# Side-chain chemistry at a nanobody interface with an antitoxin domain

The target, an antitoxin Xre/MbcA/ParS-like toxin-binding domain-containing protein from Gammaproteobacteria, poses a mixed chemical problem. Across the helices and loops of the site, nonpolar side chains lie among basic residues and exposed backbone groups. A binder, here a 122-residue nanobody, must cover the greasy surfaces without depriving polar groups of partners.

Target sequence: MIKLPEELKDLSNSYLGESAWNRFVSNLYSCNATTDELCNIGIPKDMAKAIICKVGPVEHSRRWLGTNIPALSNYKPMEILKNYQDGERVIRAVLMRMP

Starting nanobody: QVQLVESGGGLVQPGGSLRLSCAASGFTISDYLMGWYRQAPGKQRELVARFSMNGWTAYADSVKGRFTISGDNAKNTVYLQMNSLKPEDTAVYYCNAWDWLRGASDGEYDYWGQGTQVTVSS

Co-folded model of the target and the binder:
């Protein structure tokens, strides 16, 4: 695991913790898409549910995971999640703040 | 310049129906995640429905089965069909557009209309 880039530390520090994350996941609204394909590429089930509900079905979610996002200092969400220390904190924090 | 203009609100009796419209300019709705939110006096703004042009939808449990979100790409407009209205649906309804491939947090690459009032009363 590589050390988290400095540009992402503010997002990491905004993470509200595991209790807040679990409450957020339990309160996710109903959507008409499955999480199976995200789980198959190694996304944890709770995070896959959040991604699908916030970003959309697998076509949208895969595109989001593989796109350099300006608001993430042009890092890819999948790169953040898989390659960096505290990457999971960053992605959870982002998902919890999405509109 | 990005603009969202809501219309179609009004006063309606319980059990009635309304169709809200959100006309977008300055961007193409197919490039955004579109949604409707509502805020009643003294309450926090809450999600009503989210939509993308590929047919993906999400609804608050309180409106599922009664409300339908849809879009018309040719008119660059998003709709909320509201059926079986109840007094608890009374609120200002806001249209929202979010550039999901550029934004990551509240207030980044998201746009809001000024709102349209819906009042459900006898």
């Amino acid at each position: 695991m590589i050390k988290l880039p400095e540009e992402l530390k503010d997002l990491s520090n905004s993470y509200l913790g595991e209790s807040a994350w679990n409450r957020f996941v339990s309160n996710l609204y109903s959507c008409n898409a499955t999480t199976d394909e995200l789980c198959n590429i190694g996304i944890p089930k709770d995070m896959a549910k959040a991604i699908i509900c916030k970003v959309g079905p697998v076509e949208h979610s895969r595109r989001w995971l593989g796109t350099n996002i300006p608001a993430l200092s042009n890092y890819k969400p999948m790169e953040i999640l898989k390659n960096y220390q505290d990457g999971e904190r960053v992605i959870r924090a982002v998902l919890m703040r999405m509109p | 310049q990005v603009q969202l203009v809501e219309s179609g609100g009004g006063l309606v009796q319980p059990g009635g129906s309304l169709r809200l419209s959100c006309a977008a300019s300055g961007f193409t709705i197919s490039d955004y995640l579109m949604g409707w939110y509502r805020q009643a006096p003294g309450k926090q703004r809450e999600l009503v429905a989210r939509f993308s042009m590929n047919g993906w939808t999400a609804y608050a449990d309180s409106v599922k089965g009664r409300f339908t979100i849809s879009g018309d790409n040719a008119k660059n407009t998003v709709y909320l069909q509201m059926n079986s209205l109840k007094p608890e649906d009374t609120a200002v309804y806001y249209c929202n557009a979010w550039d999901w491939l550029r934004g990551a947090s509240d207030g980044e690459y998201d746009y809001w209309g000024q709102g349209t009032q819906v009042t459900v009363s006898s």

Residues are numbered sequentially along each chain, not by an antibody scheme. Every structure and effect described here comes from computational prediction of the interface, not from measurement. Each variant is compared with its parent, the best design up to that point.

## CDR2 beside target K54 and H60

The first variant, R50K, replaces a CDR2 arginine that hydrogen-bonds to the backbone of target K54 and P99. The result is a predicted gain, and the variant becomes the parent. Lysine keeps those bonds and adds packing and a hydrogen bond with target Y29. Its compact tip may fit better, despite the nearby positive charge of target K54.

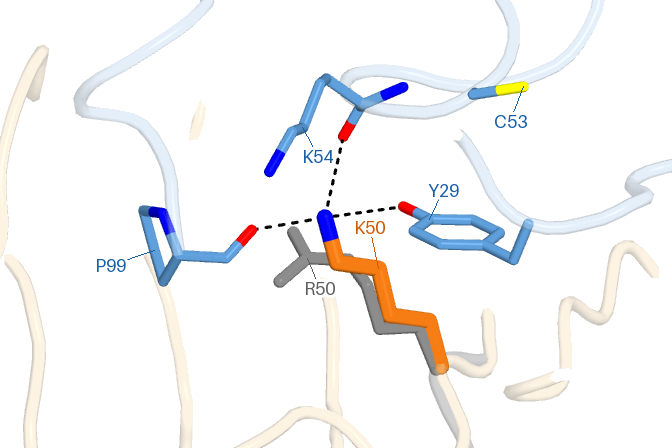
R50K beside target Y29, C53, K54 and P99, with the old side chain gray, the new one orange and target residues blue. Here and below, any dashes link polar atoms that lie close in one sampled model; the text follows the consensus of the predictions, so the two can differ.

S52K lengthens a CDR2 residue that hydrogen-bonds to target H60. Predicted affinity is higher, and the substitution is kept. Lysine retains the bond, rests against H60 and reaches the backbone of target V55. This reach apparently outweighs losses elsewhere, including the bond from binder K50 to target K54.

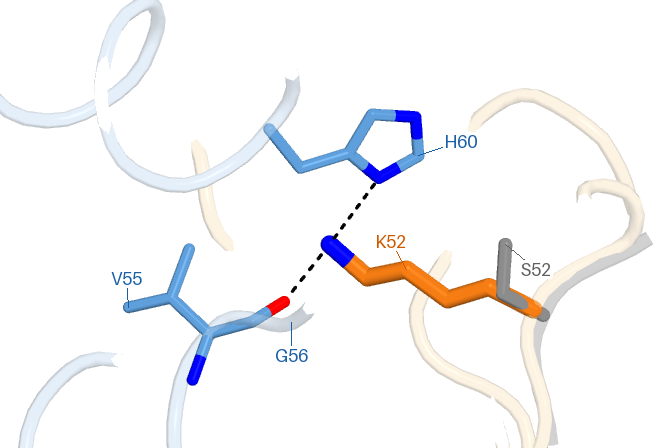
S52K with target V55, G56 and H60.

## CDR3 on the nonpolar surface

W100P replaces a CDR3 tryptophan lying across target V55, H60 and W64. The predicted loss is large. Proline still meets V55 and H60 but not W64, and binder K52 loses its hydrogen bonds. The small ring probably covers too little surface and may also distort the loop.

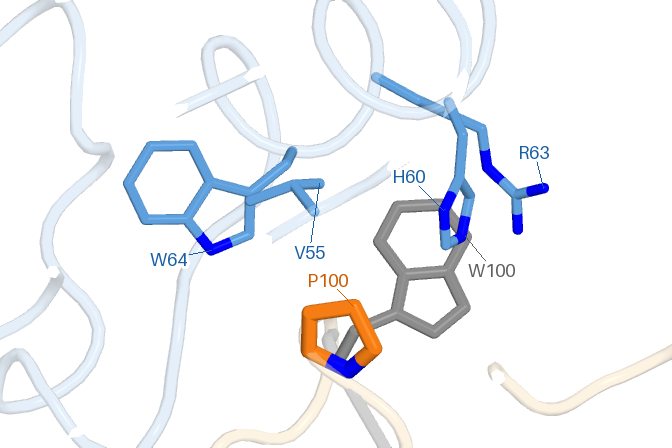
W100P with target V55, H60, R63 and W64.

G103Q adds a side chain to a CDR3 glycine that only grazes target I69 and A71. It is predicted to be severely damaging. Glutamine contacts both and hydrogen-bonds to target W64 and the A71 backbone. However, binder L101 loses its contact with W64, and binder R102 and A104 lose theirs with A71, suggesting that glutamine displaces its neighbors.

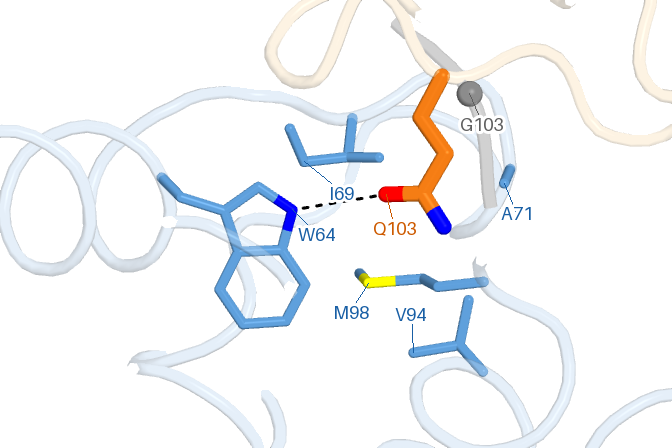
G103Q with target W64, I69, A71, V94 and M98.

G103M puts a nonpolar side chain at the same lightly contacting position. This variant is a far poorer predicted binder, and its complex cannot be modelled reliably. Since polar and nonpolar replacements fare alike, the loop may need glycine's small size or backbone freedom.

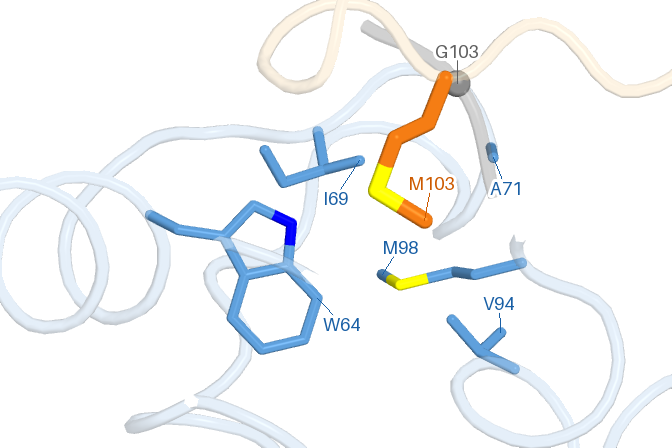
G103M with target W64, I69, A71, V94 and M98.

W98F and A104V together alter the CDR3 tryptophan against target M98 and P99 and the alanine against target A71, L72 and V94. The pair is predicted to stabilize the complex, and both are carried forward. Phenylalanine keeps the same partners, while valine also reaches target R97, although binder D106 loses its backbone bond to that residue. Better nonpolar fit is plausible, but neither substitution can be credited alone.

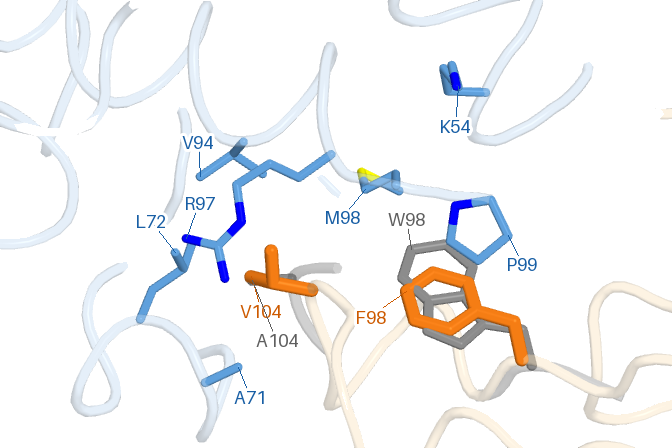
W98F and A104V with target K54, A71, L72, V94, R97, M98 and P99.

F98N and W100V replace the binder rings that cover target M98 and P99 and target V55, H60 and W64, respectively. Predicted affinity is much lower, and no dependable binding arrangement emerges. Loss of aromatic surface is a likely cause, though each substitution's share is unknown.

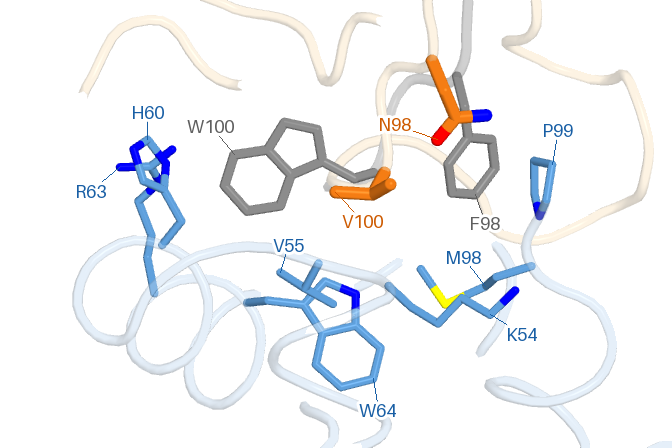
F98N and W100V with target V55, H60, W64, M98 and P99.

## The polar contacts of CDR2

N54Q adds a methylene to a CDR2 amide that hydrogen-bonds to target H60. It is predicted to destabilize the complex strongly. Glutamine merely brushes H60, binder K52 loses its own bond to that histidine, and binder L47 and W56 lose some packing. The arrangement around H60 seems to depend on side-chain length.

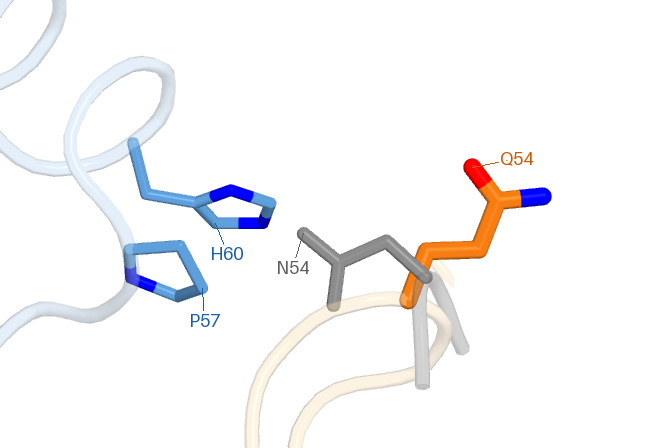
N54Q with target P57 and H60.

K50R restores arginine where the parent's lysine bonds to the backbone of target P99. The outcome is a predicted loss, consistent with the first variant. Arginine keeps that bond, adds another to the backbone of target C53 and likewise sits near target K54, so the contacts do not explain the preference.

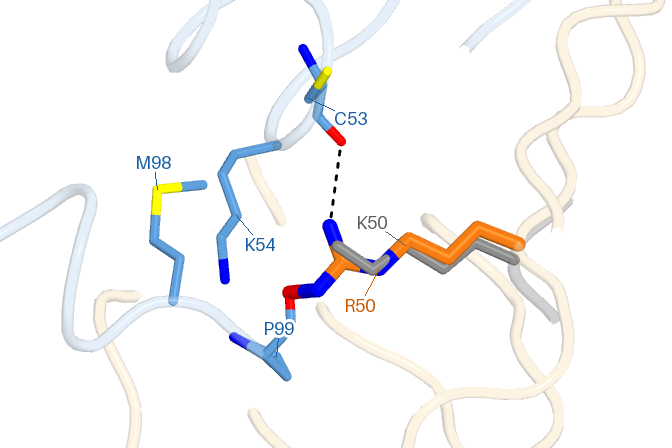
K50R with target C53, K54, M98 and P99.

## The surface from target H60 to A71

G103Q recurs, now in the parent carrying F98 and V104, where the glycine still skims target I69 and A71. A large predicted loss follows, this time without a trustworthy model of the complex. The nearby substitutions apparently do not relieve the constraint on this position.

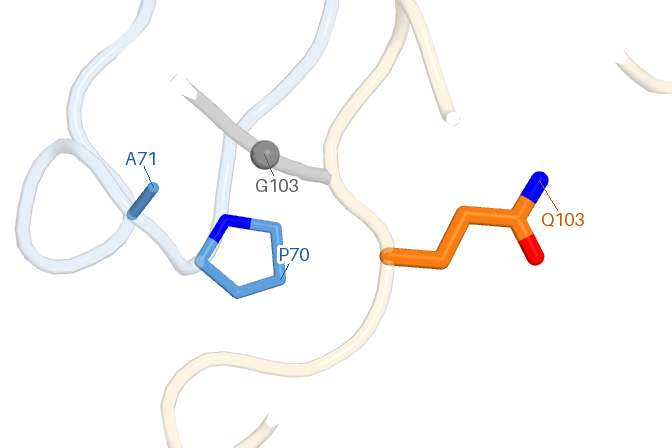
G103Q laid onto the parent's pose, with target P70 and A71.

K52A and G103S combine a serine at that glycine with truncation of the CDR2 lysine bonded to target V55 and H60. Together they are predicted to be highly damaging, and the nanobody's placement is uncertain. Lost lysine bonds, a disturbed CDR3 or both could be responsible.

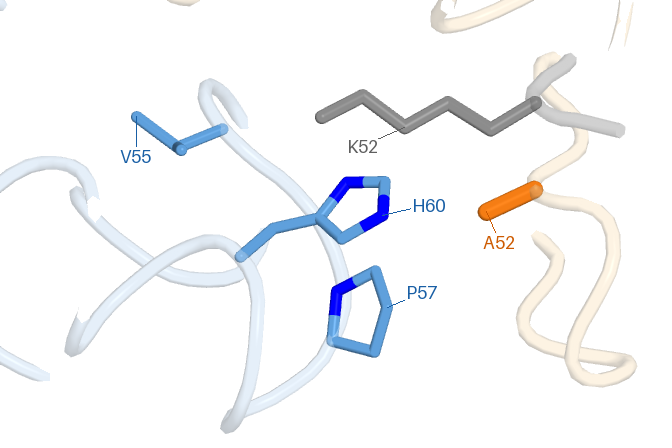
K52A with target V55, P57 and H60.

W100L puts an aliphatic side chain in place of the indole on target V55, H60 and W64. The variant is a much poorer predicted binder, with no reliable structure from which to read contacts. Hydrophobicity alone seems insufficient where a broad, flat ring spans several target residues.

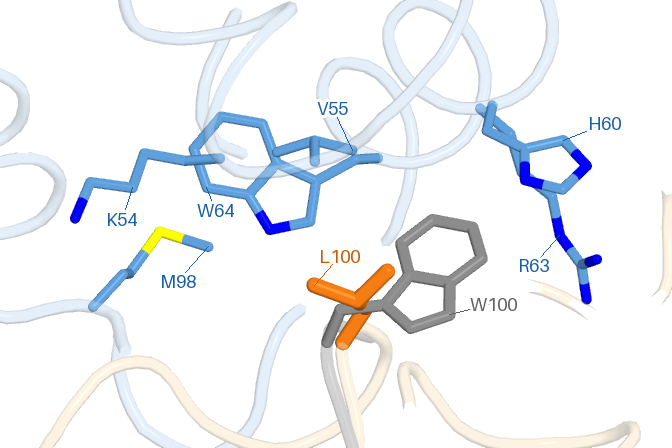
W100L with target K54, V55, H60, R63, W64 and M98.

R102T changes a CDR3 arginine that leans on target P70 and pairs backbone to backbone with target A71. Predicted affinity is far lower. Threonine preserves both interactions, but binder V104 leaves A71 and binder S105 shifts from target R97 to P99. Branching near the backbone may reshape the loop, although these shifts scarcely explain so large an effect.

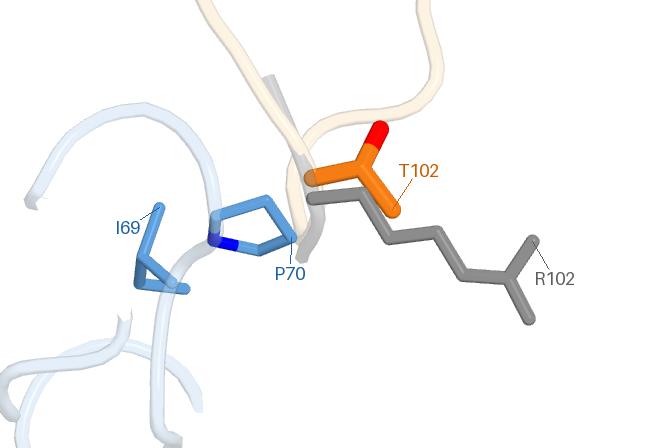
R102T with target I69 and P70.

L101M exchanges the CDR3 leucine against target R63, W64 and T67 for an unbranched side chain. It is predicted to destabilize the complex. Methionine touches the same residues, and binder T57 even gains hydrogen bonds to target N32. The contacts offer no explanation, though methionine may fill the space less snugly.

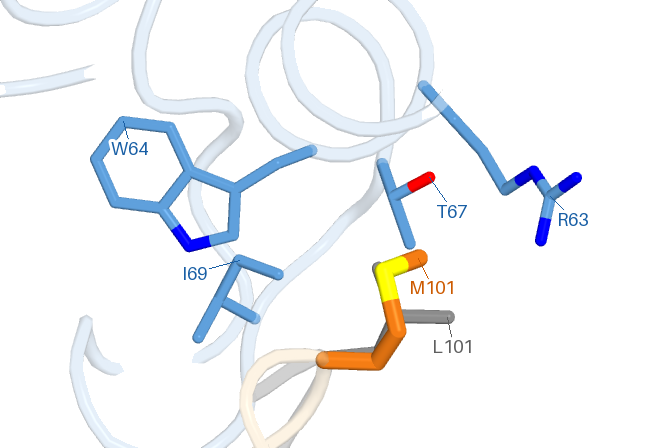
L101M with target R63, W64, T67 and I69.

W100Y and V104Y replace the tryptophan on target V55, H60 and W64 and the valine on target A71, L72, V94 and R97. The pair gives a predicted loss, so the parent stands. Binder Y100 hydrogen-bonds to target H60, while binder Y104 reaches target L11 and the backbone of target M98. These additions do not account for the loss, which cannot be assigned to either tyrosine.

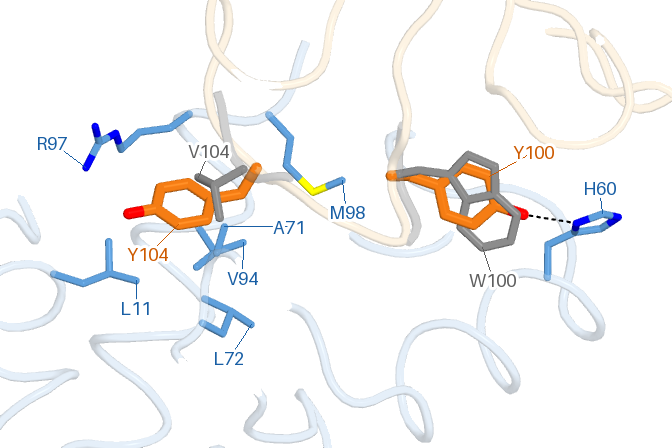
W100Y and V104Y with target L11, H60, A71, L72, V94, R97 and M98.

## CDR2 beside the target loop from S30 to N32

T57W enlarges a CDR2 residue in only glancing contact with target S30, C31 and N32. It is predicted to be advantageous and is retained. Tryptophan lies against C31 and N32, and its backbone hydrogen-bonds to N32. Binder A58 now meets C31, and binder Y59 pairs with the S30 backbone, suggesting that the ring helps seat the whole segment.

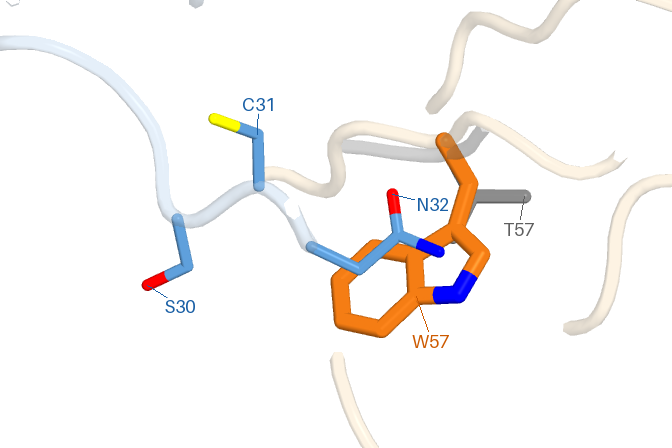
T57W with target S30, C31 and N32.

## The assembled interface

The best design carries R50K, S52K, T57W, W98F and A104V. It is a far better predicted binder than the starting nanobody, and its interface is modelled with confidence.

Final sequence: QVQLVESGGGLVQPGGSLRLSCAASGFTISDYLMGWYRQAPGKQRELVAKFKMNGWWAYADSVKGRFTISGDNAKNTVYLQMNSLKPEDTAVYYCNAFDWLRGVSDGEYDYWGQGTQVTVSS

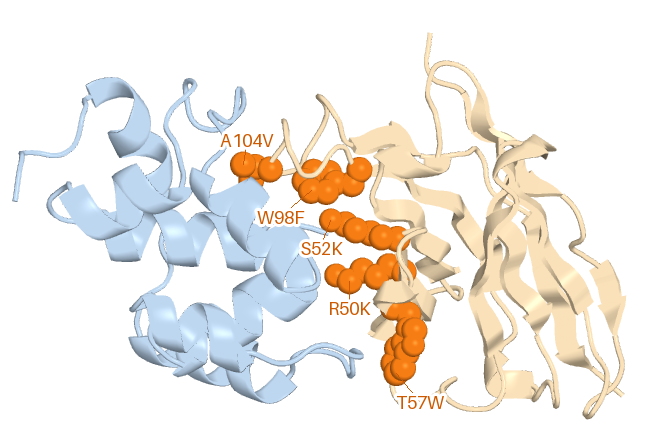
The final complex, with the target pale blue, the binder pale orange and side chains that differ from the start as orange spheres.

In CDR2, the predictions favor lysine over arginine at position 50, and a lysine at 52 with an asparagine at 54 to hydrogen-bond to target H60. They also favor tryptophan at 57, extending the interface along target S30 to N32.

In CDR3, they favor tryptophan at 100 across target V55, H60 and W64, followed by leucine at 101, arginine at 102 and glycine at 103. Phenylalanine at 98 and valine at 104 are favored as a pair, covering target M98 and P99 and the patch around target L72.

The changes to avoid are a side chain at binder position 103, a smaller nonaromatic residue at 100, a longer amide at 54 and threonine at 102. Methionine at 101 and paired tyrosines at 100 and 104 carry smaller predicted penalties. Additional contacts alone do not ensure higher predicted affinity at this site.